# A nanobody against a DUF86 domain-containing protein

The target is a DUF86 domain-containing protein from a Dehalococcoidia bacterium.

Target sequence: MSIRPDAVQLLDHMAEATELITHWTADRTLEGYLRDIYLRSAVERQFIIIGEAMNLLREVEPSAENRISEYRSIISFRNVLVHEFFQVDDSRVWNTVKEHLPTLHGEVAELIREYER

Starting nanobody, numbered sequentially like the target: QVQLVESGGGLVQAGGSLRLSCAVSGRISRISAMGWFRQAPGKEREFVATISWLLGTTLYADSVKGRFTISRDTAKNMVFLQMNSLKIEDTALYYCAVNIVGLDPYPTGADEYDYWGQGTQVTVSS

Computed backbone of the complex, before any changes:
């Protein structure tokens, strides 16, 4: 199945946001993350971008939903960050970075590589 | 198809300098990091340096710190390796590599890179 070029642009945005989060958090601890409002704000912004790109990806390449294992969870997470900011659990955001983001990253990478094939 | 072409290798006396270049061409949607690796005869491929494409931040193998500088030109999709104070033990086939999606912010393992060049020989003589 051939990935459409506009879908690849959305995947590129997800990959970029994921890379930024990974770079910014690589040498940090949970304690350091909790104490650093600049870092938390930056990470949250990138998760919002990921969720928005994923929403749009559903519209332009519906088959991609089956390729991204945490698709609905990521969109739900974005909705909390945007609409329910007072309920944001900073430790949960950190856990998502460390425990779930690598899986999303690998799935996005595979889709991008299929386009380059 | 993605293609990487290295250039700038050659024969140089110990203490001398060389500048390697690597150009990425073909159908490539993004670059996350580019790196240089080297392989001497009978040895395993060894990490030399990597540069983050978005941030321009770098990481070096201890054996080359202070002597080698990796840099990038994002407009031309090129990476460079400035090699100063060359030693006989720097003799190797030098490969550039590209990682299109970064799972590691500073990928030092060869298995983290998606595309590879054919290599350019650097030979350091006494």
């Amino acid at each position: 199945m051939s990935i459409r070029p506009d879908a690849v642009q959305l995947l590129d945005h997800m990959a970029e946001a994921t890379e930024l989060i990974t770079h910014w958090t690589a040498d940090r601890t949970l304690e350091g993350y909790l104490r650093d409002i600049y870092l938390r704000s930056a990470v949250e912004r990138q998760f919002i971008i990921i969720g928005e790109a994923m929403n749009l990806l559903r519209e332009v390449e519906p088959s991609a939903e089956n390729r991204i294992s945490e698709y609905r969870s990521i969109i739900s997470f974005r909705n909390v960050l945007v609409h329910e900011f007072f309920q944001v659990d900073d430790s949960r955001v950190w856990n998502t970075v460390k425990e779930h983001l690598p899986t999303l990253h690998g799935e996005v990478a595979e889709l991008i590589r299929e386009y380059e094939r | 198809q993605v293609q990487l072409v290295e250039s700038g290798g050659g024969l140089v006396q110990a203490g001398g300098s060389l500048r390697l270049s690597c150009a990425v061409s073909g159908r490539i949607s993004r670059i996350s990091a580019m790196g240089w690796f080297r392989q001497a005869p009978g040895k395993e491929r060894e990490f030399v340096a990597t540069i983050s494409w978005l941030l321009g931040t770098t990481l070096y193998a201890d054996s080359v710190k202070g002597r080698f500088t990796i840099s990038r030109d994002t407009a031309k999709n090129m990476v460079f390796l400035q090699m100063n104070s060359l030693k006989i033990e720097d003799t190797a086939l030098y490969y550039c590599a590209v990682n299109i999606v970064g799972l590691d912010p500073y990928p030092t393992g060869a298995d983290e890179y998606d595309y590879w060049g054919q290599g350019t020989q650097v030979t350091v003589s006494s």

All structures and binding outcomes here are computed predictions, not measurements.

## CDR1 and CDR3 against the target's helices

Step 1 combines S29F and S32R in CDR1 with N99L and G102Y in CDR3. With the starting design as the baseline, this sharply lowers predicted affinity. In the baseline, binder S29 hydrogen-bonds to target D12 and E116, S32 to target E19, and the G102 backbone to target H105; N99 has no steady partner. The variant cannot be placed reliably. Large side chains may crowd sites that held small ones, but no single change can be blamed.

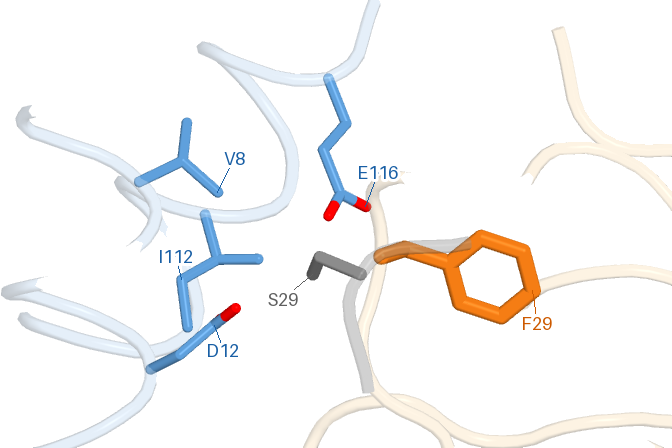
S29F near target V8, D12, I112 and E116, with the old side chain gray, the new one orange and target residues blue. In every panel, a dashed line is a polar contact in that particular model; the text goes by what most predictions agree on, which may be fewer bonds.

## CDR2 beside target E16, E19 and H23

Step 2 is L54G, and the binder's predicted hold becomes much looser. The leucine rests against target E16 and L20, and with glycine no dependable pose emerges. Removing that side chain plausibly leaves this version of CDR2 with too little grip.

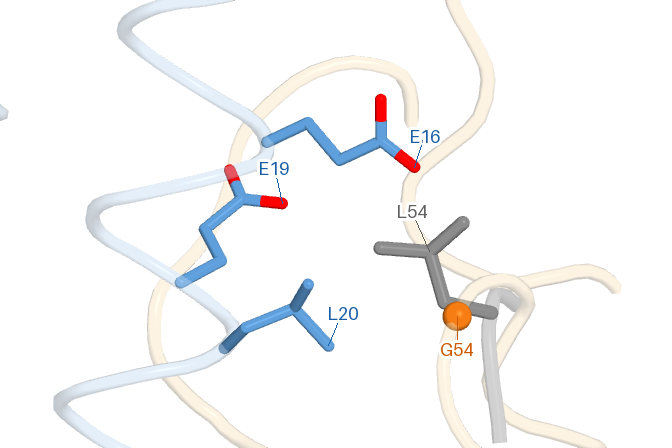
L54G beside target E16, E19 and L20.

In step 3, the S52R variant shows greatly reduced binding in the model. Binder S52 only grazes target H23. Arginine might seem suited to the acidic target E19 nearby, but the variant has no reliable pose. The long side chain may not fit among its present neighbors.

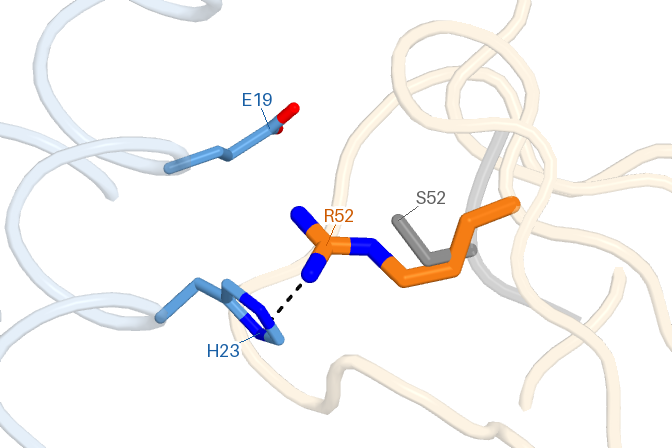
S52R with target E19 and H23.

Step 4 tries L54D, and the predicted binding outcome is a gain. Aspartate keeps the contact with target L20, gives up E16 and accepts a hydrogen bond from H23, which leucine's side chain cannot do. CDR3 adjusts too: binder I100, V101 and L103 gain contacts with target E116, R113 and E19, respectively, while binder P105 leaves target T22. The new bond and this resettling may both contribute. L54D enters the baseline.

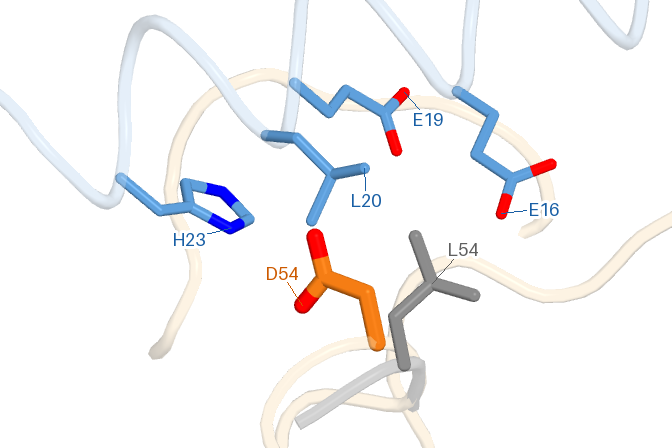
L54D among target E16, E19, L20 and H23.

## Contact residues and their neighbors across the loops

Step 5 joins I28F in CDR1 to G102P, L103S and D114N in CDR3. The computed result is far weaker binding. In the baseline, binder I28 brushes target E116, the G102 backbone bonds to target E19, and D114 forms a salt bridge with target R113. Binder L103 lies against target E19, T22, P102 and H105, its backbone bonding to H23. The variant finds no convincing pose. Proline lacks a backbone NH, serine offers little nonpolar surface and asparagine has no charge, so any of these could matter.

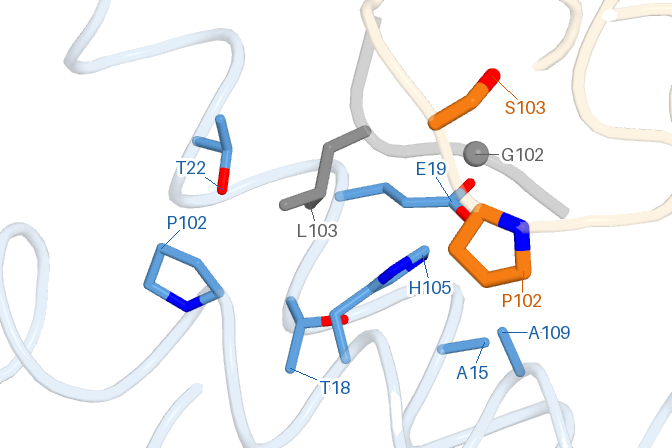
L103S and G102P, laid onto the earlier design's pose, with target A15, T18, E19, T22, P102, H105 and A109.

Step 6 pairs L55Y and T58I in CDR2, which seem to hurt predicted binding badly. Binder L55 leans on target H23, while T58 makes no lasting contact. The variant's placement is uncertain, so its contacts cannot tell us why it fails in this background.

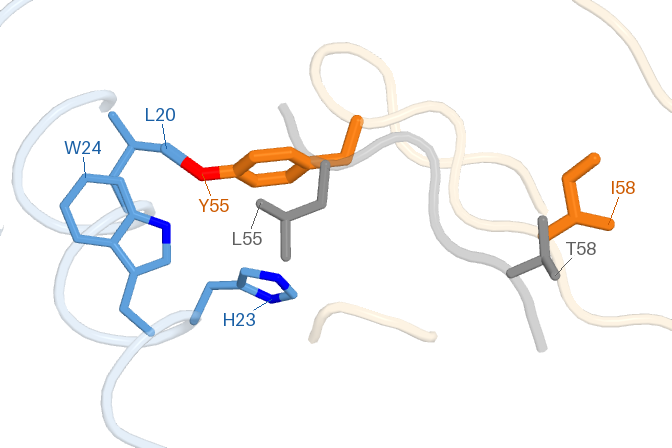
L55Y and T58I, with target L20, H23 and W24.

In step 7, S32A in CDR1 and N99L in CDR3 together raise predicted affinity above the baseline. Alanine gives up serine's hydrogen bond to target E19, and leucine, like the asparagine before it, only skims target R113. Binder D54 leaves target L20 and H23 for the like-charged E16, L55 gains target L20, and the L103 backbone loses its bond to H23. These contacts do not explain the gain, though the less polar residues may support the loops better. Both changes are kept.

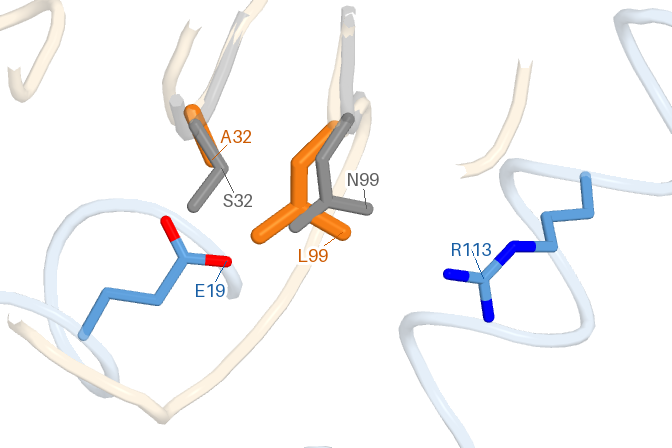
S32A and N99L with target E19 and R113.

Step 8 makes W53L in CDR2, and the modelled hold is much looser. Neither side chain steadily touches the target, but neighboring binder D54 loses its contact with target E16. The tryptophan may brace the loop from within, a job the smaller leucine would do poorly. A residue can matter without facing the target.

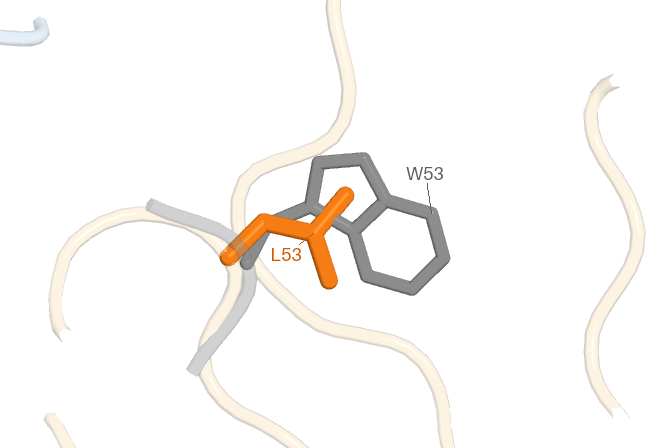
W53L, with no target residue close enough to be drawn.

Step 9 combines R30Q in CDR1 with G102K, P105R and Y106H in CDR3. This variant shows severely reduced predicted binding. In the baseline, binder R30 lies along target D12 and A15 and forms a salt bridge with E19. The binder's G102 backbone also bonds to target E19, and its P105 and Y106 touch target H23. No trustworthy pose remains. Losing the arginine's charge or crowding the glycine site are possible causes, which this step cannot separate.

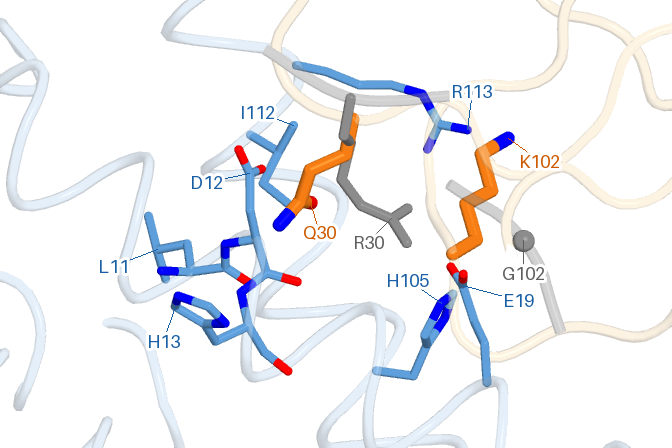
R30Q and G102K, laid onto the earlier design's pose, with target L11, D12, H13, E19, H105, I112 and R113.

## CDR2 and the acidic patch

Step 10 applies S52R, D54G, L55Y and T57S, and the predicted outcome against the baseline is a gain. Binder R52 forms a salt bridge with target E19, where serine had no steady contact. G54 removes the negative charge that sat beside target E16. Y55 keeps leucine's packing against target L20 and H23 and adds a hydrogen bond to H23. Position 57 stays in light contact with that histidine. All four changes are carried forward.

Arginine 52, glycine 54 and tyrosine 55 each appeared earlier in a variant with a large predicted loss. Perhaps glycine makes room for the larger residues while they replace its missing contacts, although the changes at positions 32 and 99 could matter too. The credit belongs to the combination.

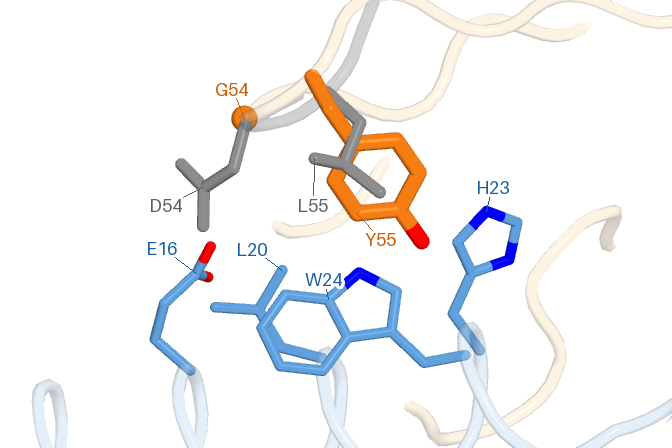
L55Y and D54G with target E16, L20, H23 and W24.

## The flanking loops and the edge of the interface

Step 11 makes I28A, S29R and R30P in CDR1 and P105L in CDR3. Computed binding is much weaker. Binder A28 loses a faint contact with target E116. R29 forms a salt bridge with E116 but drops serine's bond to target D12 and its backbone bond to E116. P30 still touches target D12 but loses A15 and the salt bridges to E16 and E19.

There are additions: binder L105 spreads from target H23 to E19 and L20, and binder R27 pairs with target E116. Meanwhile, binder Y55 stops packing against target H23 and V101 leaves target H105. The new contacts apparently cannot replace the old network.

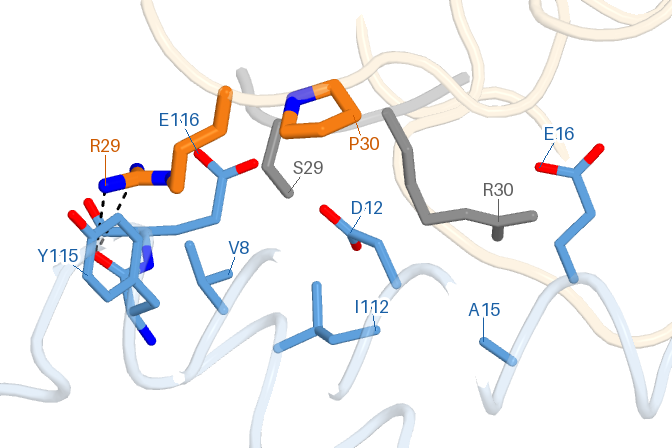
S29R and R30P with target V8, D12, A15, E16, I112, Y115 and E116.

Step 12 tests V101R and L103I in CDR3, which appear to hurt predicted binding greatly. Binder V101 nestles against target H105, A109 and R113, its backbone bonding to R113, while L103 covers target E19, T22, P102 and H105. The variant cannot be positioned with confidence. Arginine may be too long and too positive beside target R113, and isoleucine's branching near the backbone may spoil leucine's fit.

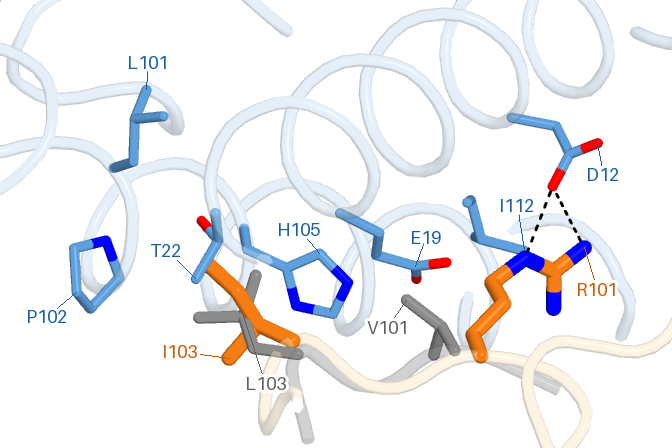
L103I and V101R with target D12, E19, T22, L101, P102, H105 and I112.

In step 13, T58I alone raises predicted affinity over the baseline. Neither residue at this CDR2 position has a steady target contact. Elsewhere, binder S29 gains a hydrogen bond to target E116, and binder P105 eases away from target H23. The effect is presumably indirect, and it need not hold in the different loop of step 6. T58I joins the baseline.

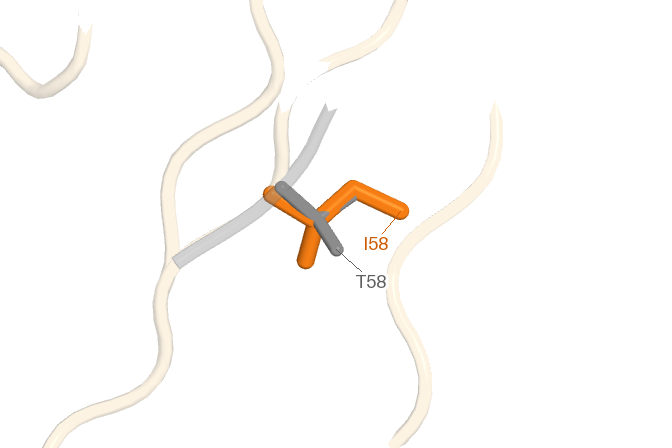
T58I, with no target residue near enough to be drawn.

Step 14 pairs S29L in CDR1 with R52K in CDR2, and the predicted hold is far looser. Binder L29 packs against target V8, Y115 and E116 and keeps its backbone bond, but loses the hydroxyl's bonds to D12 and E116. K52, although positive, does not maintain the salt bridge to target E19, perhaps because lysine has less reach. Binder R30 trades target A15 for a salt bridge with D12. Either change could account for the loss.

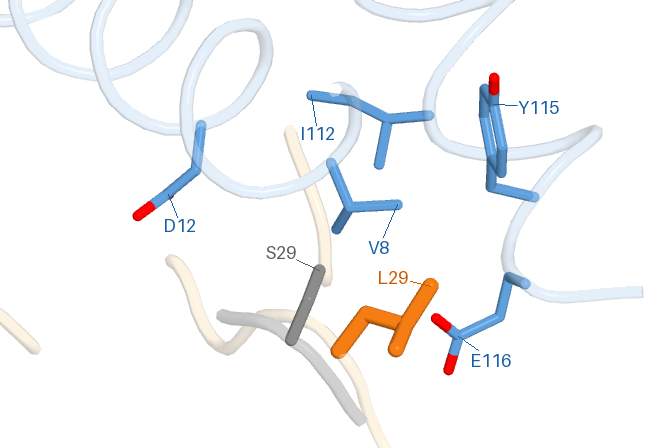
S29L with target V8, D12, I112, Y115 and E116.

In step 15, the P105V variant shows reduced predicted binding. In CDR3, valine packs against target H23, which proline hardly reaches, so the contacts do not explain the result. Proline's ring may matter more for holding the loop's shape.

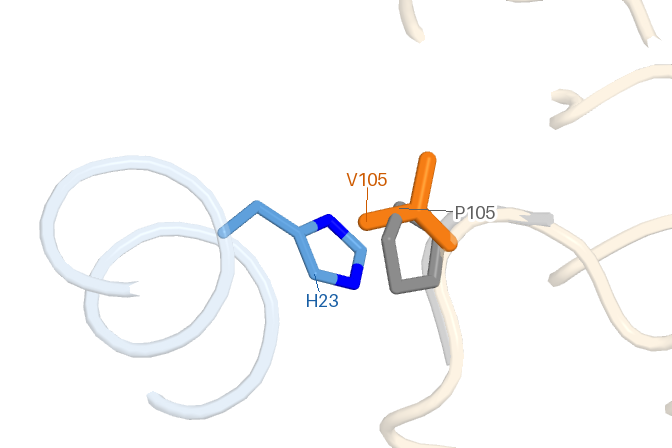
P105V beside target H23.

Step 16 spans all three loops with R30V, Y55K, L99H and V101I, and the predicted outcome is a large loss. In the baseline, binder R30 forms salt bridges with target E16 and E19, Y55 rests on target H23, L99 grazes target R113, and V101 fits against target H105 and A109. The variant has no dependable pose. Losing the salt bridges is a plausible cause, but the other changes may share the blame.

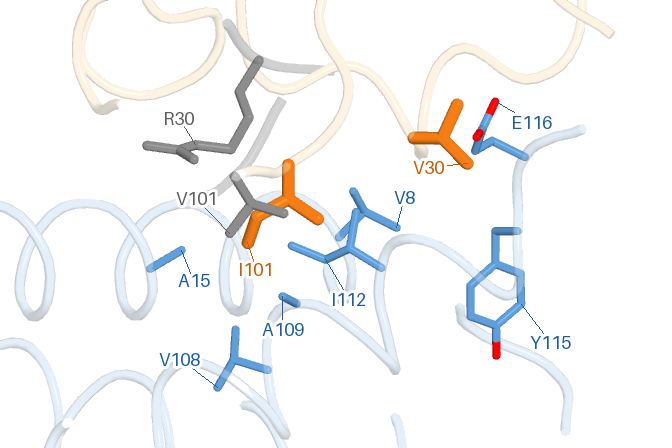
V101I and R30V with target V8, A15, V108, A109, I112, Y115 and E116.

## The interface as a whole

The best design is the baseline from step 13, carrying S32A, S52R, L54G, L55Y, T57S, T58I and N99L. It is predicted to bind far better than the start, with a confidently modelled interface.

Final sequence: QVQLVESGGGLVQAGGSLRLSCAVSGRISRIAAMGWFRQAPGKEREFVATIRWGYGSILYADSVKGRFTISRDTAKNMVFLQMNSLKIEDTALYYCAVLIVGLDPYPTGADEYDYWGQGTQVTVSS

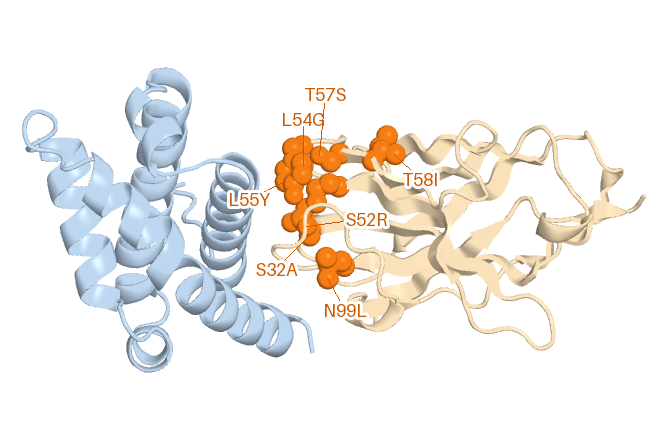
The final complex, with the target pale blue, the binder pale orange and side chains that differ from the start as orange spheres.

The predictions favor arginines facing the target's acidic helix: binder R30 pairs with target E16 and E19, and R52 with E19. They favor a small hydrogen-bonding residue at binder 29, between target D12 and E116. At the edges, binder R27 bonds to the backbone of target Y115 and R117, and binder D114 answers the charge of target R113.

In CDR3, the favored residues are nonpolar or small: binder I100 against target E116, V101 against target H105 and A109, and L103 against target E19, T22 and H105, with G102 offering its backbone to E19. In CDR2, the predictions favor R52, G54 and Y55 as a set, with the tyrosine on target H23.

They argue against replacing binder W53 or P105 with leucine or valine, respectively. Bulk at binder 29 or 102 and loss of the arginine at 30 also look unfavorable, though these were tested only in combinations. Above all, avoid judging a change by added contacts alone, since its predicted value depends on the surrounding loop.